# Fitting a nanobody to an acidic patch of strands

How does a binder grip a surface where small hydrophobic side chains sit among charged ones? Covering valine and alanine is generally favorable, but stripping water from a neighboring glutamate is costly unless something replaces its hydrogen bonds. That is the problem posed by this largely beta-stranded site on an intracellular proteinase inhibitor BsuPI domain-containing protein from Halobacteria.

Target sequence: MSLEGTLDATSADGTVQFTLSVENTGDDPVTAQFSNGCRADVAVVDDGTEIWRYTDGRMFTQVLGSEEFDPGETRTFDVEWDDPTPGSYTAVGELTAANCSCEAETTLSI

Starting nanobody (VHH): QVQLQESGGGLVQPGGSLRLSCAASGYTDDSYSMNWVRQAPGEGREWVSGISVKYGIKYYADSVKGRFTIARDNVKNTLYLLMDSLKSDDTAVYYCARFNGQIFREGEFDYWGQGTQVTVSS

Modelled complex:
Amino acid sequence: MSLEGTLDATSADGTVQFTLSVENTGDDPVTAQFSNGCRADVAVVDDGTEIWRYTDGRMFTQVLGSEEFDPGETRTFDVEWDDPTPGSYTAVGELTAANCSCEAETTLSI
Amino acid sequence: QVQLQESGGGLVQPGGSLRLSCAASGYTDDSYSMNWVRQAPGEGREWVSGISVKYGIKYYADSVKGRFTIARDNVKNTLYLLMDSLKSDDTAVYYCARFNGQIFREGEFDYWGQGTQVTVSS
């Protein structure tokens, strides 16, 4: 499995925009399988403790799905954190696929 | 295939402490989280605590925050739950369970241990 991730965070106007970029760096297609409509999740972490989660309290369609990543293909998934608490954090983003894994981290200060 | 084996349960007085262990074998990467789930007599399963393997992010149910500590030994692939200030309603079978993802609270666990009994009584 050769999905590789990069997580970027940009803050402006009282929000943080996270972008998870997922690249298939391998020579074969990868089919990611999903149990619902969610494709990516992000957790914001302060010293090993999660203080915010994108999917917390959020509802998704309960429809199975899949996404095929061709060799060399990159796809992006955007997540927004409204009204963030000031501080210095690590953010972890991940693809919510059941059959494969792709995650990335970044640091941010608000 | 992943195999999970819990140990360290027993009988303890209220206010006492126990340390549970879960030995894991049969895996080759760090793309998952390990969790403790408990089941009291006559009740459903209750998630207790989890830790992401790659990032070390620790999670606790509100009922155990401040009393339980989750930890993992990377070298031995062993998960621990240090339980302090035990109360009678902590009495349960404690299971070790694996989730295929780093950030977990709700989802399906793909591997379970057989459980270890913790009994808190005078």

All structures and binding effects here are computed estimates that still need experimental confirmation. Numbering runs sequentially along each chain and follows no antibody scheme. Every substitution is made in the binder, and each variant is compared with the incumbent, the best design so far.

## CDR2 and the target backbone

Problem: What does K58T do to predicted affinity for the target?

Solution: It lowers it sharply, so the starting design remains the incumbent. Binder K58 makes a backbone-to-backbone hydrogen bond with target G48, while the variant has no reliable bound arrangement. Threonine has the same backbone groups, but its branched side chain may disturb their alignment.

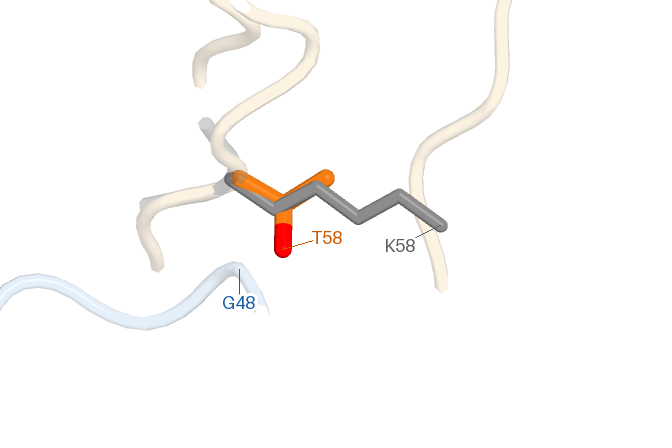
K58T near target G48, overlaid on the earlier pose, with the old side chain gray, the new one orange and the target blue. In every panel, a dashed line is a polar contact in that particular model; the description keeps to bonds found in a majority of the models.

## The middle of CDR3

Problem: Is predicted binding enhanced by the F104M variant?

Solution: No, it is greatly diminished. Binder F104 only grazes target R53, yet with methionine the nanobody cannot be placed with confidence. So light a contact does not explain the loss.

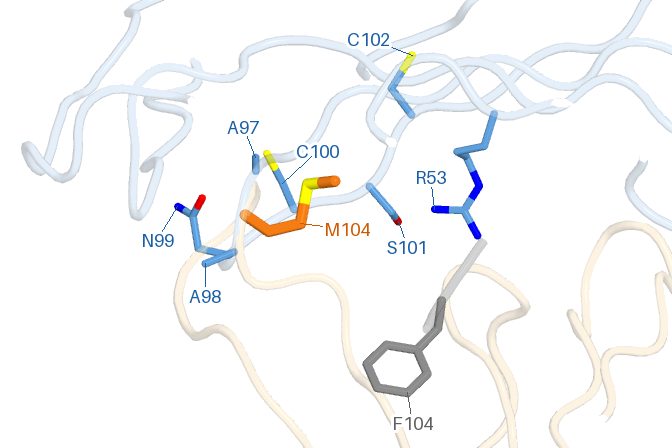
F104M overlaid on the earlier pose, with target R53 and A97 through C102.

Problem: Does I103A leave binding intact?

Solution: No, it severely impairs predicted binding. Binder I103 rests against target V42, A43, R53 and E94, and the alanine variant finds no convincing fit. A lone methyl group is probably too small to cover this patch.

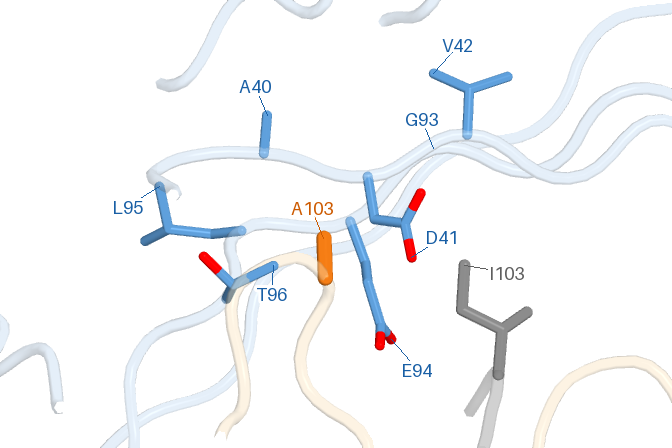
I103A overlaid on the earlier pose, near target D41, V42 and E94.

Problem: Q102H: good idea or bad idea for binding?

Solution: Bad idea; computed binding drops. Binder Q102 has a backbone hydrogen bond with target E94 and leans on target E103. The variant's placement is uncertain, but a rigid ring may fit between these glutamates less easily than a flexible amide does.

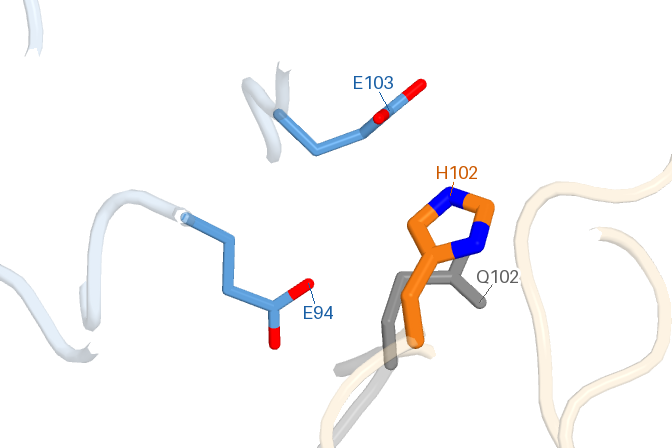
Q102H with target E94 and E103.

## CDR2 beside a target valine

Problem: Consider I57T. Does it raise, lower or preserve binding?

Solution: It lowers predicted binding substantially. Binder I57 lies against target V45, a contact between two hydrocarbon side chains, and no dependable complex emerges with threonine. The branching survives, so the likely trouble is the smaller size and polar hydroxyl.

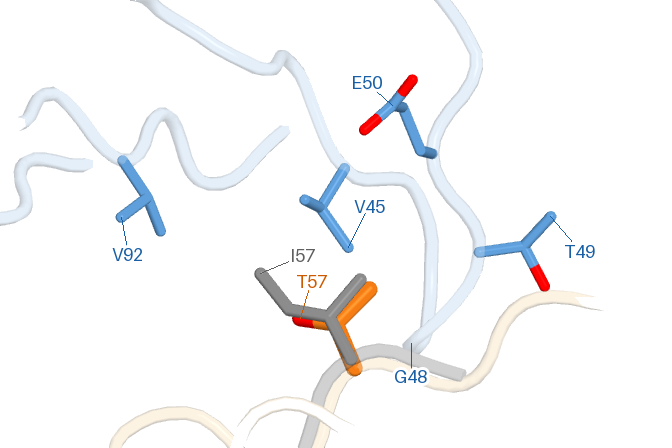
I57T overlaid on the earlier pose, near target V45, E50 and V92.

## The flanks of CDR3

Problem: What does F104R do to affinity?

Solution: It is predicted to lower it steeply. Binder F104's light touch on target R53 gives way to an unresolved binding mode. Repulsion between the arginines could contribute, although neutral methionine also fails, so charge is unlikely to be the whole story.

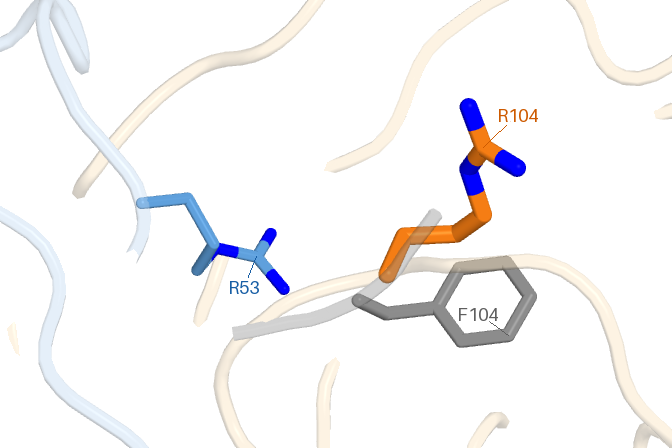
F104R overlaid on the earlier pose, beside target R53.

Problem: Does the N100E variant enhance binding?

Solution: No, modelled binding is much diminished. Binder N100 brushes target A98, N99 and C100, and the variant has no trustworthy placement. A longer, negatively charged side chain may be hard to accommodate at the edge of an acidic site.

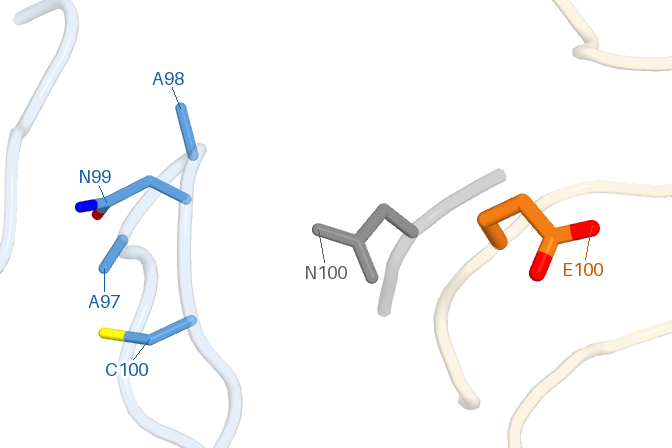
N100E with target A97, A98, N99 and C100.

## CDR1 and CDR2 along the strands

Problem: Does binding survive I57D intact?

Solution: No, predicted binding is badly impaired. Where binder I57 covers target V45, aspartate offers a charge that is costly to bury, and no clear complex results. Together with threonine, this suggests that the position needs a sizeable nonpolar group.

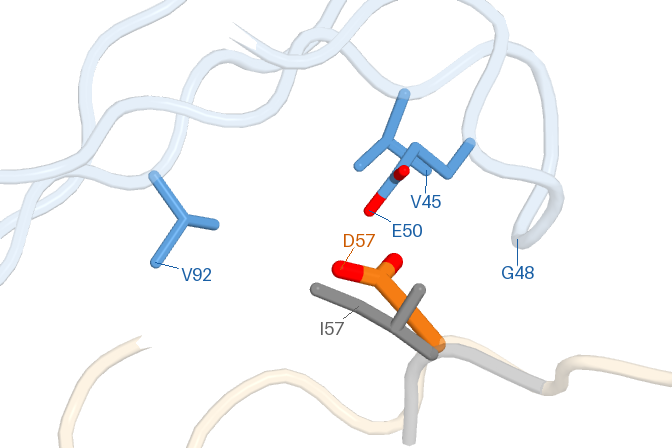
I57D overlaid on the earlier pose, near target V45, G48, E50 and V92.

Problem: Is S31Y a good or bad idea for binding?

Solution: A bad one, as expected affinity falls. Binder S31, in CDR1, only skims target S101 and E103. Tyrosine might crowd this margin, but the variant's position is too uncertain to tell.

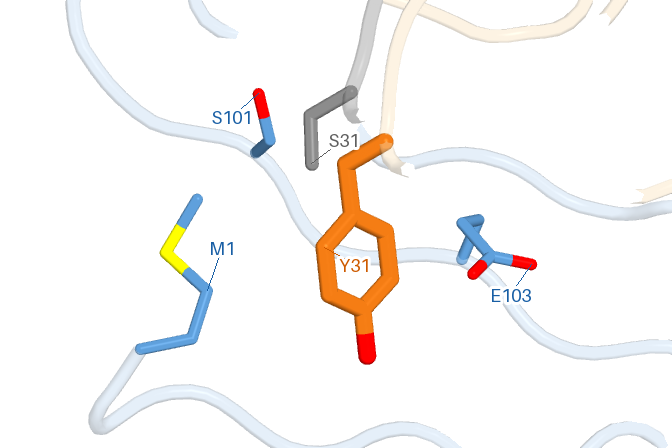
S31Y with target M1, S101 and E103.

Problem: Take Y55R. Is binding raised, lowered or preserved?

Solution: Predicted binding is lowered by a wide margin. Binder Y55, in CDR2, lies across target V92, E103 and E105, whereas the arginine variant has no well-defined fit. A positive charge looks attractive near glutamates, but a flat ring probably does more by covering the valine and the glutamates' carbon stems.

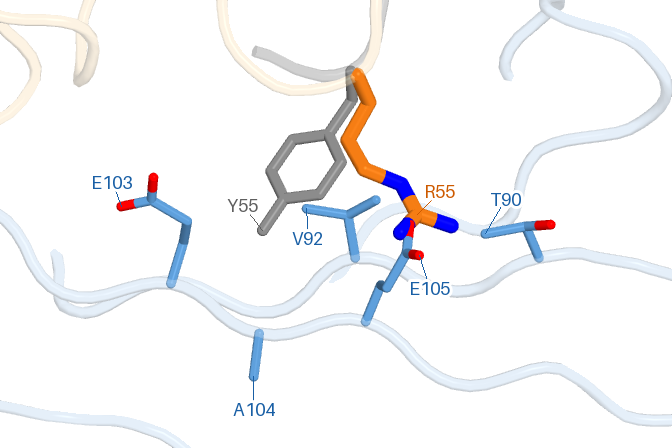
Y55R overlaid on the earlier pose, near target V92, E103 and E105.

## CDR3 around target R53 and E94

Problem: What happens to affinity with F104Y?

Solution: Computed affinity falls sharply. Binder F104 makes only glancing contact with target R53, yet one added hydroxyl leaves the nanobody without a reliable placement. The contacts offer no clear reason.

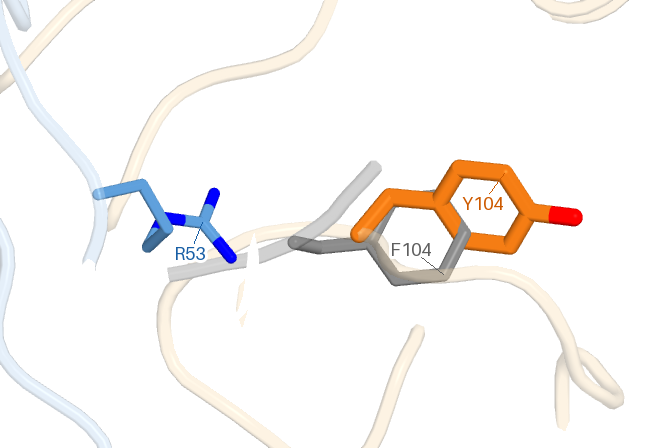
F104Y overlaid on the earlier pose, beside target R53.

Problem: Is binding enhanced by N100Y?

Solution: No, it is predicted to be diminished. Binder N100 sits lightly against target A98, N99 and C100, and the variant's contacts cannot be assigned with confidence. Both tyrosine and glutamate are larger than asparagine, so space or loop shape may be limiting.

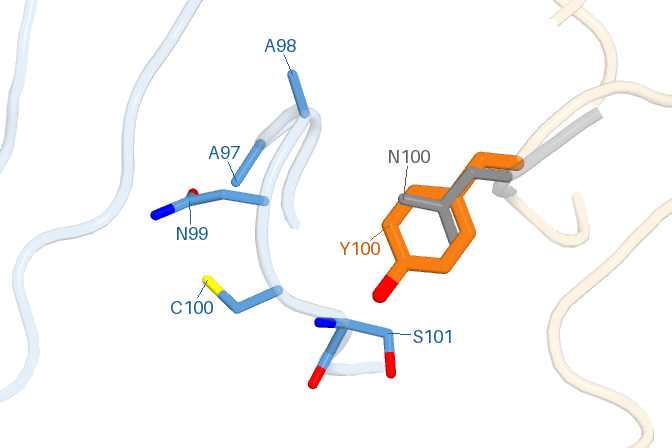
N100Y with target A97 through S101.

Problem: Does I103L leave binding intact?

Solution: Yes, and it improves predicted binding, making this variant the incumbent. Binder L103 keeps isoleucine's contacts with target V42, A43, R53 and E94, reaches target D41, and gains a backbone hydrogen bond to target E94. Leucine retains the bulk that alanine lacks but branches farther from the main chain than isoleucine, which may let the loop settle more snugly.

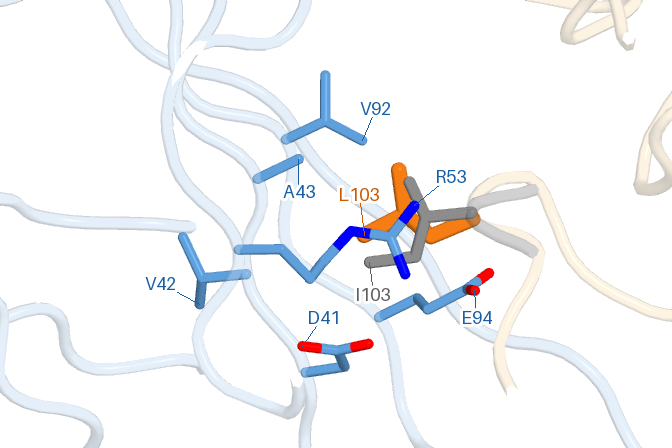
I103L with target D41, V42, A43, R53, V92 and E94.

Problem: How about G101H: good idea or bad?

Solution: Bad idea; modelled binding drops far below that of the I103L incumbent. Binder G101 just meets target E94, and histidine yields no credible bound arrangement. Glycine may supply a tight turn or clearance that a ring cannot.

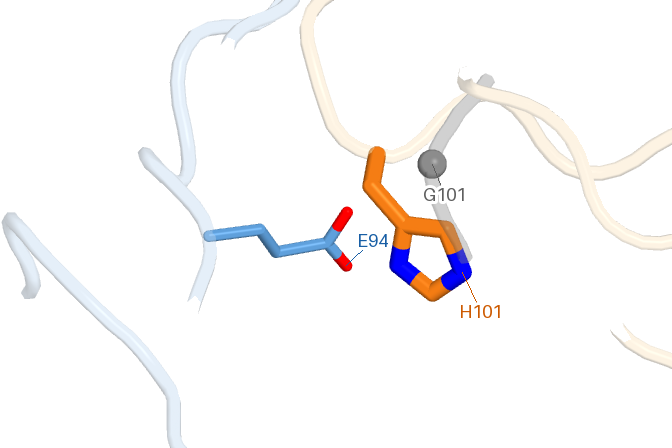
G101H overlaid on the earlier pose, beside target E94.

Problem: Consider Q102R. Does it raise, lower or preserve binding?

Solution: It lowers predicted binding greatly. Binder Q102 still has its backbone hydrogen bond with target E94 and its contact with target E103, while the variant cannot be reliably positioned. As with histidine, glutamine's fit seems to matter more than the chance of a charge pair.

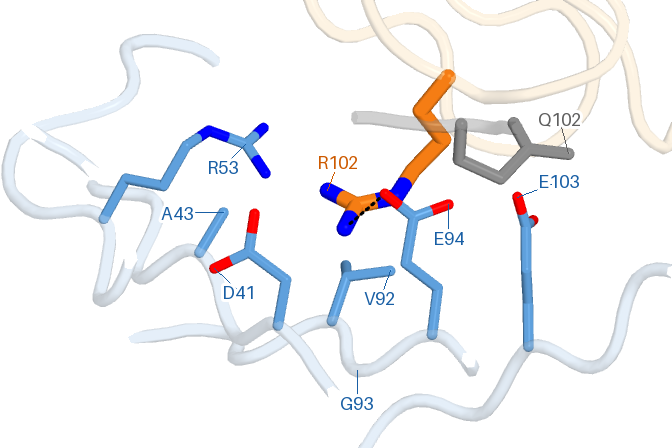
Q102R with target residues including R53, E94 and E103.

Problem: What does F104Y do to affinity with I103L in place?

Solution: It raises predicted affinity, and the incumbent now carries both substitutions. In this background, binder F104 already has a backbone hydrogen bond with target R53, and Y104 keeps it. No new contact explains the gain. Since the same substitution fares so poorly in the starting design, leucine next door may seat the loop in a way that accommodates the hydroxyl.

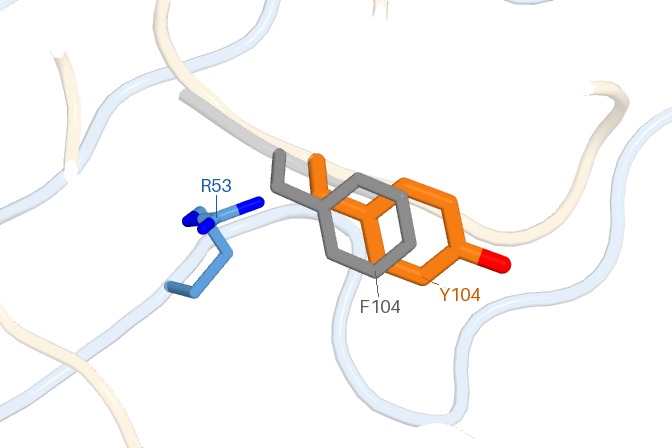
F104Y with target R53.

## The periphery of CDR3

Problem: Is binding enhanced by the F99Y variant?

Solution: Yes, computed binding is enhanced, and F99Y joins the incumbent. Neither binder F99 nor Y99 touches the target consistently. Elsewhere, binder R105 loses its salt bridge with target E94 and its contact with target T96. These changes do not account for the improvement, though an indirect effect on loop shape is possible.

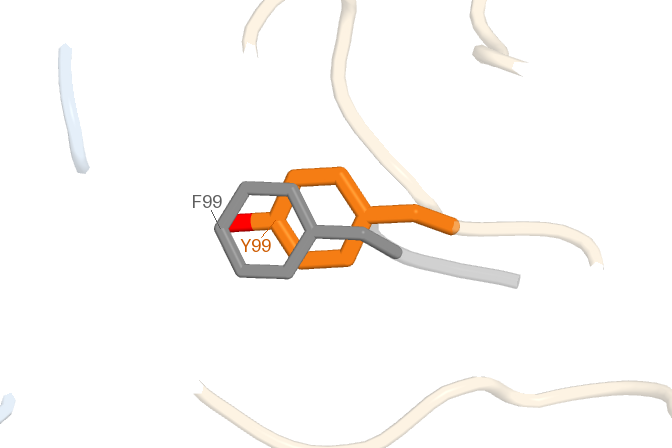
F99Y, with no target residue near enough to be drawn.

Problem: Does E106D keep binding intact?

Solution: No, it severely impairs predicted binding, and the incumbent stands. Binder E106 grazes target N36, while the shorter D106 has no stable partner on the target. The nanobody shifts, so that binder K54 no longer nestles against target E103, nor binder L103 against target D41. The charge is unchanged, which points to reach or loop geometry as the likely cause.

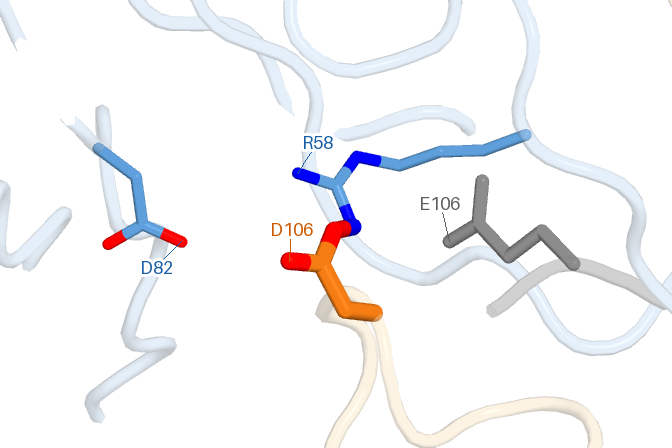
E106D with target R58 and D82, the old binder overlaid on the new pose.

## The interface as a whole

The best design carries F99Y, I103L and F104Y. It is predicted to bind far better than the start, with moderate confidence in its modelled interface.

Final sequence: QVQLQESGGGLVQPGGSLRLSCAASGYTDDSYSMNWVRQAPGEGREWVSGISVKYGIKYYADSVKGRFTIARDNVKNTLYLLMDSLKSDDTAVYYCARYNGQLYREGEFDYWGQGTQVTVSS

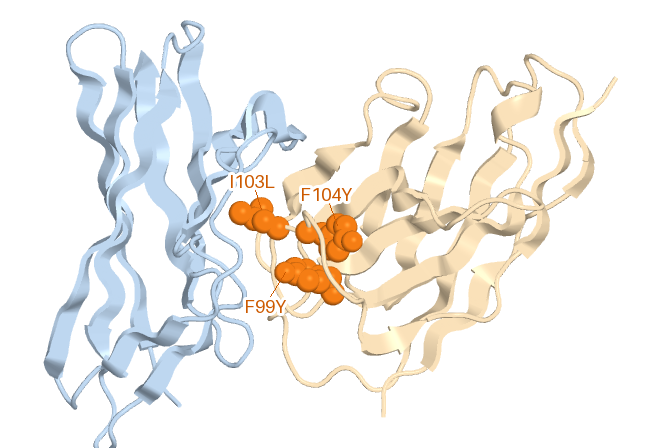
The final complex, with the target pale blue, the binder pale orange and the side chains changed by F99Y, I103L and F104Y as orange spheres.

In CDR2, the predictions favor nonpolar cover for the target's valines: aromatic binder Y55 over target V92, and aliphatic binder I57 against target V45, E50 and V92. Around them, binder K58 pairs its backbone with target G48 and E50. Binder K54 forms a salt bridge with target E103 and binder Y59 rests on target E50, though no variant tests these two positions.

In CDR3, they favor a neutral, flexible glutamine at binder position 102 and a leucine at 103, both with backbone hydrogen bonds to target E94. The leucine also covers the patch around target A43. Binder Y104 has a backbone hydrogen bond to target R53, but tyrosine is favored there only once the leucine is present. Tyrosine at binder position 99 appears to help indirectly.

The predictions argue against small polar groups at binder position 57, threonine at 58, shrinking 103 or 106, nonaromatic replacements at 104, and extra bulk at 31, 100 or 101. They also reject arginine at 55 and 102, despite the glutamates nearby. This acidic target appears to want close shape matching and well-placed backbone hydrogen bonds more than added positive charge.